# Tuning an antibody Fv against a flavin reductase

The starting design is an antibody Fv whose heavy and light loops meet a stretch of loop and helix near the N-terminus of its target, a Micromonosporaceae flavin reductase (possibly just one domain). All structures and outcomes here are computed predictions, untested by experiment.

Target: MTAHVPVRPSWACAACAEDWPCDVRRAELAAEPRTSVMVFLAGHFGEAVGDLPAVPVGELYRRFLGGSSTAPARDNAKPWRRR

Starting design: VH: EVQLVESGGGLIQPGGSLRLSCAASGLTLSDNNMSWVRQAPGKGLEWVSVIVPDGGAAYADSVKGRFTISRDNSKNTLYLQMNSLRAEDTAVYYCARSQSGRYSWGQGTLVTVSS VL: DIQMTQSPSSLSASVGDRVTITCQASQDIFNSVNWYQQKPGKAPKLLIYDATSLQTGVPSRFSGSGSGTDFTFTISSLQPEDIATYYCQQSYELPKTFGQGTRLEIK

Structure prediction before any mutation:
């Protein structure tokens, strides 16, 4: 198989065709240091903003960096990790 | 309420062509990952094709080169153009929306390929 | 491609019995498994997603477990309306693939 990476400019996952980052990619990233994951996804968020101008920036932010935004206190400790 | 209604199935001879339609309501096709999944009589389920919001598409090896997925955003309708049909393409064809890998299904339309 | 090997292919049980159906993936797919119920002449209906999560509106007698390669679907107390064919489906990668199905009948 194909790695769970984005196909630009659609940002669908190359492996599963779900919106990237897909659930599989999120589970893979949950095993990495949180800070590294945030930097990685922030870079991709910036690319997605340019590729997807019709999508509101707040929706893209939630998709890449927030999942579901927890109000003013983002719970970065809560794992989106597989079990 | 999301509804997916397939149509266009029927009886066709081998080598023939048929176009299936899936009318969607309660969702916008161009914002969703849309798939065709088929089920031969008495058999299991087989993924056929997917189209993603930008129009990118993928196909099962068994149909690649013969089938084309497309959509008309102004009609909110998904299509499957099936060419060079074979007996093994006989199945109920379901239109499905994928959300995080989970399918929501239409009712299906039967395609029978027989001499 | 990921093969999903489902067993048994058919089974017969009495009302009230505990029913267990298994799926084995040909590679580690994390929790990327969904379970569907299909009644004759109807489209499949999602029961369990992400291996263990119960879909809204689905009775609590249905459950799923497992991760990696081995997954289990359980009906804790079989009801007459549960006569159907059950399918597992991997959502890990394209082509999305299904188990061959388990036809469940009442004795």
């Amino acid at each position: 198989m194909t790695a769970h990476v984005p196909v630009r400019p659609s940002w669908a996952c190359a492996a599963c065709a779900e919106d990237w980052p897909c659930d599989v990619r999120r589970a893979e990233l949950a095993a990495e240091p949180r800070t590294s994951v945030m930097v990685f996804l922030a870079g991709h968020f910036g690319e997605a903003v340019g590729d997807l101008p019709a999508v509101p920036v707040g929706e893209l932010y939630r998709r890449f960096l927030g999942g579901s935004s927890t109000a003013p206190a983002r719970d970065n400790a809560k794992p989106w990790r597989r079990r | 309420e999301v509804q997916l209604v397939e149509s266009g199935g029927g009886l066709i001879q081998p080598g023939g062509s048929l176009r299936l339609s899936c009318a969607a309501s309660g969702l916008t096709l161009s914002d969703n990952n849309m798939s065709w999944v088929r089920q031969a009589p008495g058999k299991g389920l087989e993924w056929v094709s997917v189209i993603v919001p930008d129009g990118g598409a993928a196909y099962a090896d068994s149909v690649k080169g013969r089938f084309t997925i497309s959509r008309d955003n102004s009609k909110n309708t998904l299509y499957l153009q099936m060419n060079s049909l074979r007996a093994e393409d006989t199945a109920v064809y379901y239109c499905a929306r994928s959300q995080s890998g989970r399918y929501s299904w239409g009712q299906g339309t039967l395609v029978t390929v027989s001499s | 491609d990921i093969q999903m090997t489902q067993s048994p292919s058919s089974l017969s049980a009495s009302v009230g019995d505990r029913v267990t159906i298994t799926c084995q993936a040909s590679q580690d797919i994390f929790n990327s498994v969904n379970w569907y119920q299909q009644k004759p002449g109807k489209a499949p209906k999602l029961l369990i997603y992400d291996a263990t999560s119960l879909q809204t509106g689905v009775p609590s007698r249905f459950s799923g477990s497992g991760s990696g390669t081995d997954f289990t679907f359980t009906i804790s107390s079989l009801q007459p309306e549960d006569i159907a064919t059950y399918y597992c489906q991997q959502s890990y990668e394209l082509p999305k693939t299904f188990g061959q199905g388990t036809r469940l009948e009442i004795k």

Binder residues carry H: or L: for the heavy or light chain, and unprefixed residues belong to the target. Numbering is sequential along each chain, not by an antibody scheme.

CDR-H3 hydrogen-bonds to Glu18, which also forms a salt bridge with L:Lys96. CDR-L3 runs along Ala15 to Ala17 and reaches His4 and Val24. CDR-H2 meets Ser10 and Ala12, while L:Phe30 rests on Ala27. Each variant is compared with the working design, the best so far.

## 1. L:Y92A and L:K96R

Problem: L:Tyr92 lies against Val24 and bonds to His4 through its backbone, while L:Lys96 engages Cys16 and Glu18. What do alanine and arginine do here?

Solution: The variant ranks lower and has no reliable pose. Arginine keeps the charge but may fit poorly, though the lost ring could also matter.

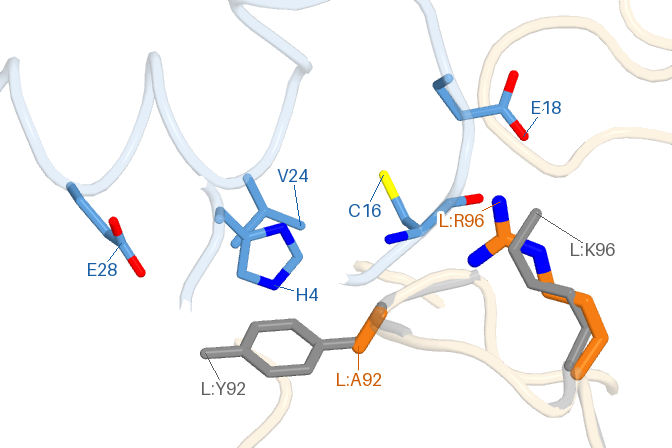
L:Y92A and L:K96R overlaid on the earlier pose near His4, Cys16, Glu18 and Val24, with old side chains gray, new ones orange and target residues blue. These views use one predicted model apiece and draw its polar contacts as dashes; a bond that most other predictions lack is treated as absent in the text.

## 2. H:D54S and L:Y92F

Problem: H:Asp54 hydrogen-bonds to the Ser10 backbone, and L:Tyr92 covers Val24. How do a shorter, neutral side chain and a ring without its hydroxyl fare?

Solution: The pair is predicted to be deleterious. Its placement is uncertain, so neither swap can be singled out.

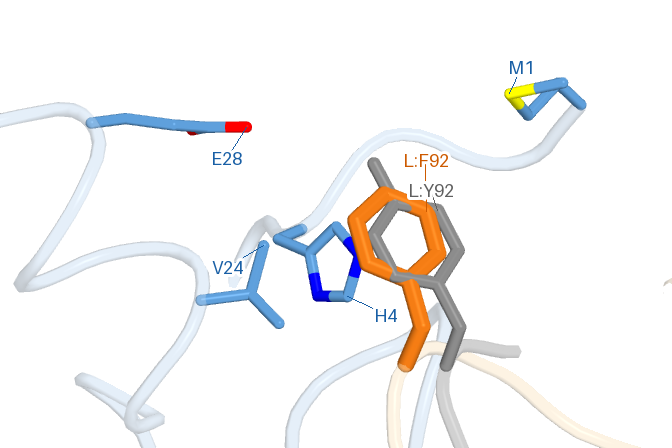
L:Y92F near His4 and Val24.

## 3. H:G101Y and L:S91D

Problem: H:Gly101 bonds to Glu18 through its backbone, and L:Ser91 grazes Cys16. What happens when both grow?

Solution: Predicted affinity falls, and no dependable pose emerges. Tyrosine may crowd the loop, or aspartate may repel Glu18.

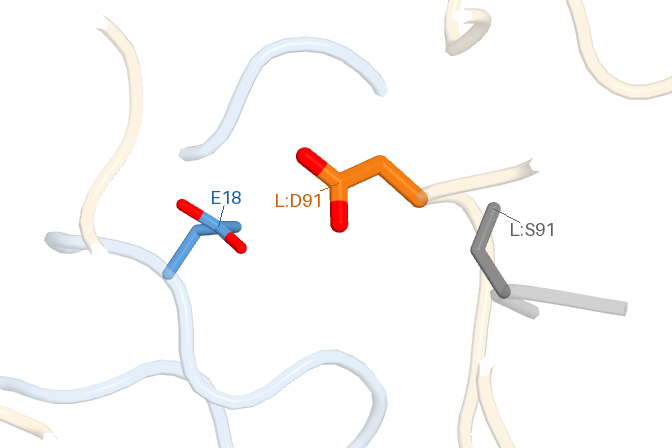
L:S91D beside Glu18.

## 4. H:S100Q

Problem: H:Ser100 offers Glu18 a backbone hydrogen bond. What does a longer polar side chain change?

Solution: The predicted gain is large, and this becomes the working design. In a shifted pose, H:Gln100 keeps that bond, adds hydrogen bonds to the Asp19 and Asp23 backbones, and nestles against Cys22 and Asp23. Its amide probably reaches backbone groups too distant for serine, without adding negative charge to an acidic patch.

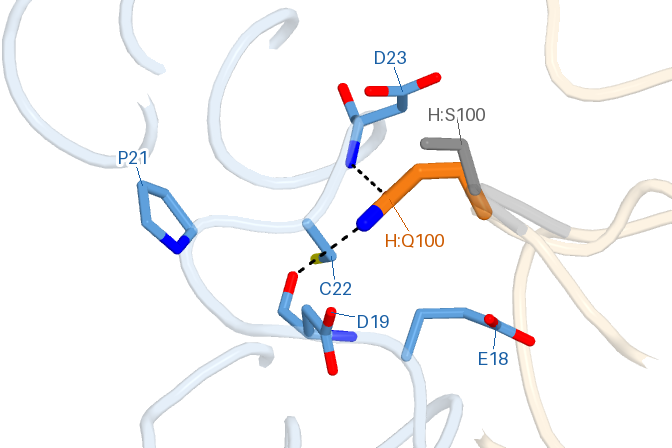
H:S100Q near Glu18, Asp19, Cys22 and Asp23, with the old binder overlaid on the new pose.

## 5. H:L27S and H:G101R

Problem: H:Leu27 has no lasting target contact, while the H:Gly101 backbone binds Glu18. How do serine and arginine compare?

Solution: The variant ranks far lower and cannot be placed reliably. Despite its complementary charge, arginine may disrupt a turn that needs glycine. Losing leucine could also unsettle CDR-H1.

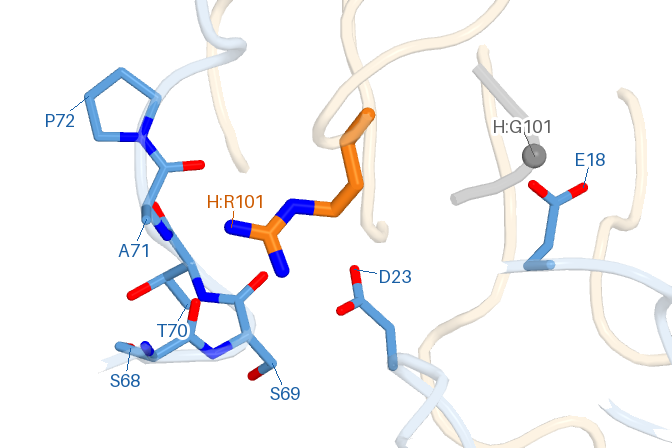
H:G101R overlaid on the earlier pose near Glu18 and Asp23.

## 6. H:D31I and H:D54Q

Problem: H:Asp31 makes no steady contact, and H:Asp54 now simply rests on Ser10. What follows from replacing both acids?

Solution: The swaps are predicted to be beneficial, and both are kept. The pose shifts and H:Gln54 touches Leu52 as well as Ser10, while H:Ile31 still has no steady partner. Longer reach or less negative charge could explain the result.

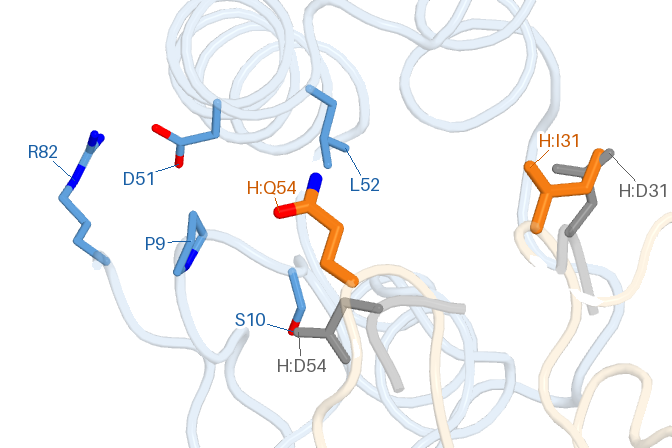
H:D54Q and H:D31I with Pro9, Ser10 and Leu52.

## 7. L:F30K and L:Y92L

Problem: L:Phe30 now contacts Ala27, Glu28 and Arg74, and L:Tyr92 meets His4 and Val24. What if neither is aromatic?

Solution: The pair is predicted to be neutral and is not kept. L:Lys30 only brushes Met1, and L:Leu92 retains Val24 but loses the His4 bond. H:Asn33 loses a bond to Glu18, but new contacts from H:Ile31 to Val55 and H:Gln54 to Pro9 may compensate.

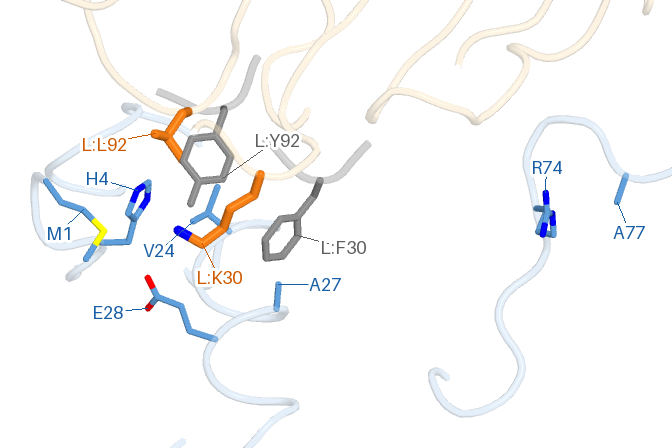
L:Y92L and L:F30K near Met1, His4, Val24 and Ala27.

## 8. L:Y92N

Problem: L:Tyr92 uses its backbone for His4 and its side chain for Val24. What does asparagine alone do?

Solution: The variant ranks about level, so the working design stands. The His4 bond survives, the Val24 contact goes, and L:Phe30 picks up Pro72. The ring appears dispensable in this setting.

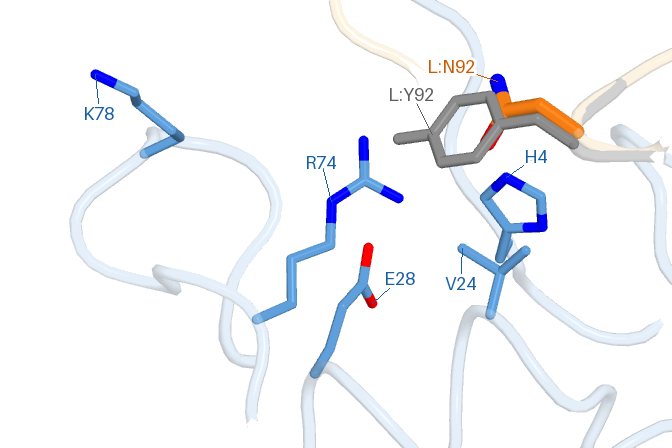
L:Y92N near His4 and Val24.

## 9. H:G101R and L:K96S

Problem: H:Gly101 and L:Lys96 both bind Glu18, and the lysine also holds Cys16. Can the positive charge move between chains?

Solution: The predicted loss is large, with no trustworthy pose. Serine cannot form the salt bridge, and arginine may again distort CDR-H3. Their separate effects are unknown.

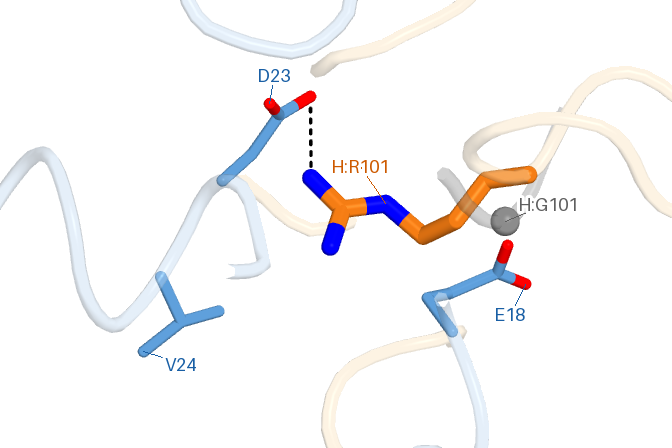
H:G101R near Glu18 and Asp23.

## 10. H:V52I and L:F30I

Problem: H:Val52 touches Ala12 and Ala17, while L:Phe30 spans Ala27, Glu28 and Arg74. How does isoleucine suit each site?

Solution: Predicted affinity rises, and both swaps enter the working design. The pose shifts, leaving H:Ile52 on Ala12 and L:Ile30 on Ala27. Branched hydrocarbon may fit these small nonpolar residues well, but the reduced contacts do not explain the gain.

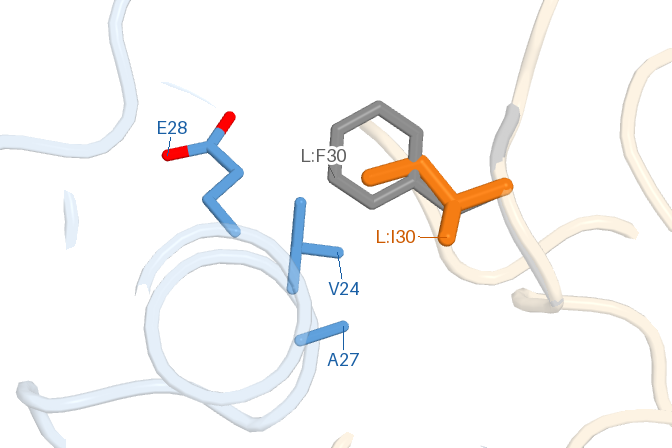
L:F30I near Val24, Ala27 and Glu28, with the old binder overlaid on the new pose.

## 11. L:N31T and L:Y92N

Problem: L:Asn31 skims Ala27, and L:Tyr92 contacts His4 and Val24. What do threonine and asparagine do together?

Solution: The variant ranks lower. L:Thr31 has no steady contact and L:Asn92 keeps only the His4 bond, although L:Asp50 is no longer near the like-charged Asp23. Since L:Y92N was neutral earlier, threonine is suspect, but the working design has changed since then.

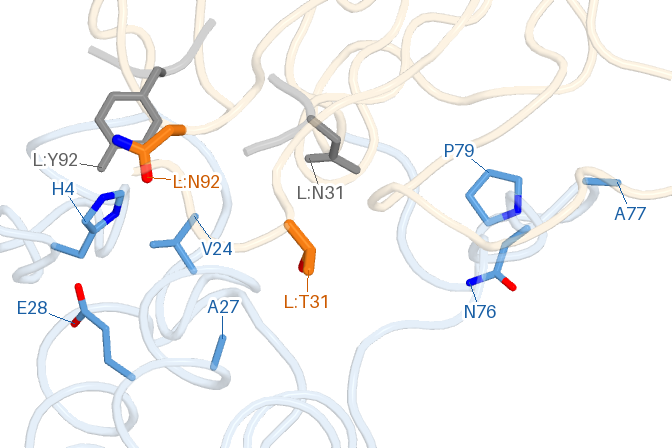
L:Y92N and L:N31T near His4, Val24 and Ala27.

## 12. H:S98T and L:Y92G

Problem: H:Ser98 hydrogen-bonds to Glu18, and L:Tyr92 leans on Val24. What comes of adding a methyl to one and removing the other's side chain?

Solution: The swaps are predicted to weaken binding. H:Thr98 hardly meets Glu18, L:Gly92 keeps only the His4 bond, and L:Ile30 leaves Ala27. H:Asn33 trades Ala17 and Glu18 for Asp19. A disturbed network around Glu18 is one plausible cause.

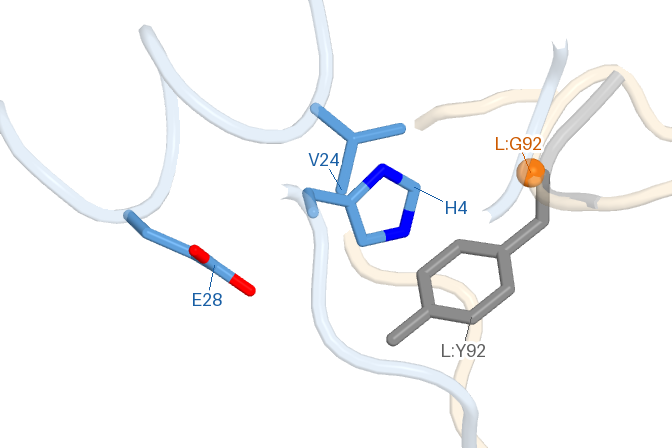
L:Y92G near His4 and Val24.

## 13. H:Q54D and H:Q100S

Problem: H:Gln54 touches Ser10 and Leu52, and H:Gln100 engages Glu18, Asp19, Cys22 and Asp23. What does restoring the original residues do?

Solution: Predicted affinity falls sharply. The pose shifts, and the shorter residues retain only Ser10 and Glu18, respectively. H:Asn33 also loses Glu18, and H:Ile52 loses Ala12. This fits the value of reach at H:100 seen in variant 4.

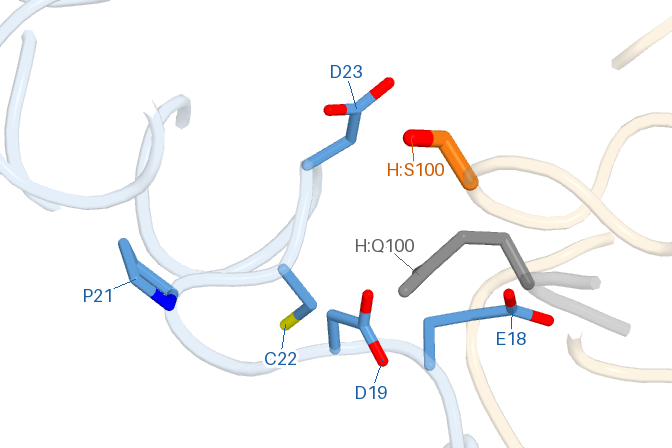
H:Q100S near Glu18, Asp19, Cys22 and Asp23.

## 14. H:R102F and L:Y92F

Problem: H:Arg102 forms a salt bridge with Asp23 in the working design, and L:Tyr92 meets His4 and Val24. How does phenylalanine serve at both?

Solution: The variant ranks much lower. L:Phe92 preserves tyrosine's contacts, but H:Phe102 finds no steady partner. In the shifted pose, H:Gln100 gains a bond to Asp23, while H:Asn33 and H:Ser98 lose theirs to Glu18. The missing salt bridge is the likelier cause.

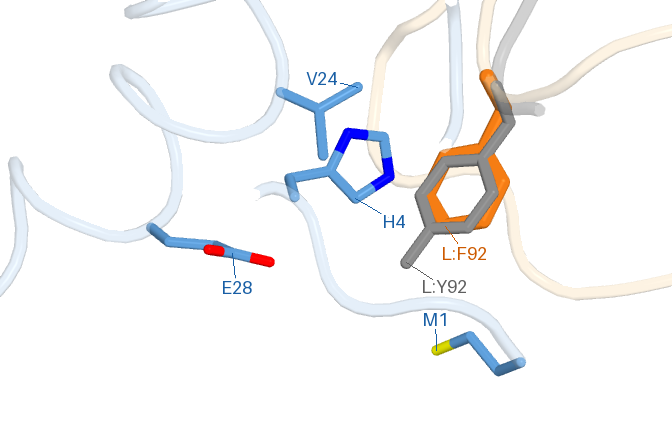
L:Y92F beside His4 and Val24.

## 15. H:N33D and L:I30Y

Problem: H:Asn33 bonds to Glu18 and the Ala17 backbone, and L:Ile30 sits on Ala27. What do an acid and a larger ring bring?

Solution: The pair is predicted to be strongly deleterious, and its pose is unresolved. Aspartate lacks the amide's hydrogen-bond donor and probably repels Glu18, though tyrosine may contribute too.

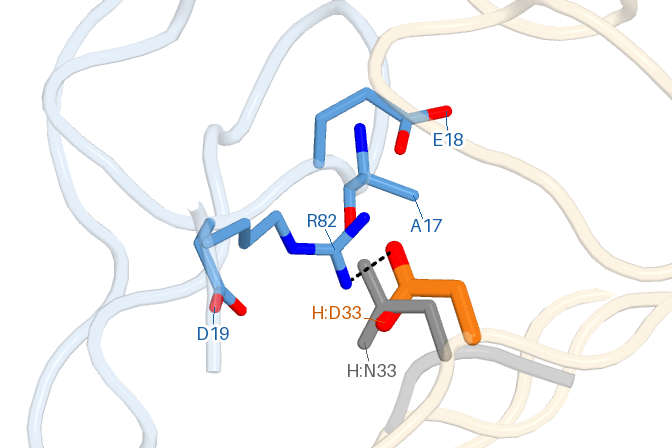
H:N33D near Ala17, Glu18 and Asp19.

## 16. L:S32L

Problem: L:Ser32 makes only glancing contact with Val24. What does a larger hydrophobic side chain do?

Solution: The result is a predicted loss. L:Leu32 presses against Asp23 and Val24, and the pose shifts. It may crowd the helix or shield the charged Asp23 from water, so added contact need not help.

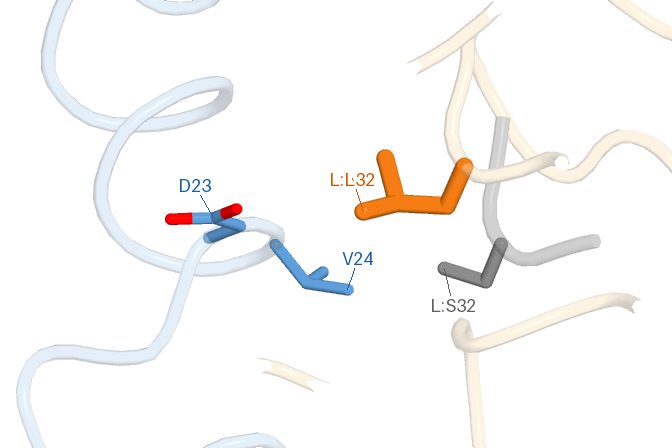
L:S32L beside Asp23 and Val24.

## 17. H:Q99K and H:R102L

Problem: H:Gln99 lightly touches Glu18, and H:Arg102 pairs with Asp23. What if the positive charge moves along the loop?

Solution: The variant ranks far lower. H:Lys99 forms a salt bridge with Glu59, but H:Leu102 has no steady contact. As the pose shifts, H:Asn33 trades Glu18 for Asp19, and H:Gln54 leaves Ser10 and Leu52 for Pro9. The new ion pair apparently cannot replace the old one.

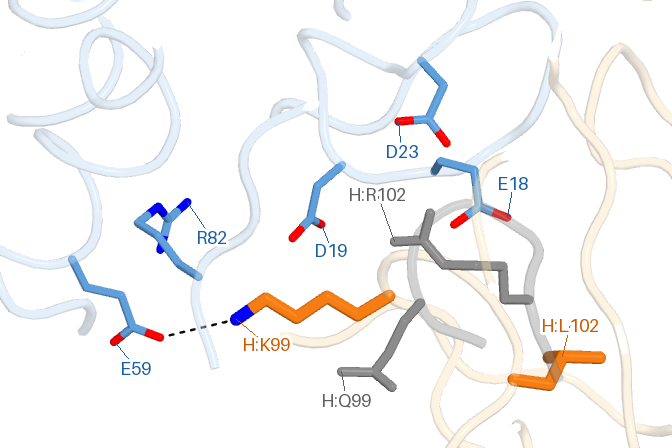
H:Q99K and H:R102L with Glu18, Asp23 and Glu59.

## The resulting design

Variant 10 is the overall best, carrying H:D31I, H:V52I, H:D54Q, H:S100Q and L:F30I. It ranks far above the start, with moderate confidence in its predicted interface.

Final design: VH: EVQLVESGGGLIQPGGSLRLSCAASGLTLSINNMSWVRQAPGKGLEWVSVIIPQGGAAYADSVKGRFTISRDNSKNTLYLQMNSLRAEDTAVYYCARSQQGRYSWGQGTLVTVSS VL: DIQMTQSPSSLSASVGDRVTITCQASQDIINSVNWYQQKPGKAPKLLIYDATSLQTGVPSRFSGSGSGTDFTFTISSLQPEDIATYYCQQSYELPKTFGQGTRLEIK

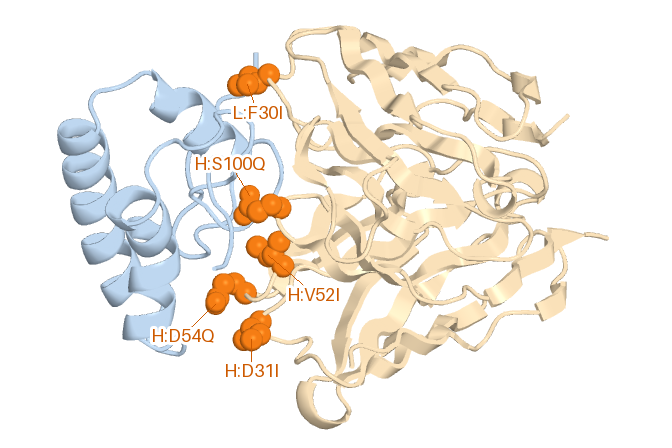
The final complex, with the target pale blue, the binder pale orange and side chains that differ from the start as orange spheres.

## What this target wants

The predictions favor hydrogen-bond donors and well-placed positive charges against the acidic stretch from Glu18 to Asp23. Glutamine at H:100 has the clearest support. Around Glu18, the favored set is H:Asn33, H:Ser98, H:Gly101 and L:Lys96, with H:Arg102 pairing with Asp23, although these were changed only in combinations.

Around that core, the predictions favor isoleucine at H:52 and L:30 against Ala12 and Ala27, and glutamine at H:54 reaching Leu52, each gained as part of a pair. L:Leu94 holds Ala15 to Ala17 but was never varied. L:92 bonds through its backbone and tolerates some change, though no replacement variant ranks higher.

The predictions disfavor new acids near Glu18, bulk at H:101 or L:32, and giving up either central salt bridge.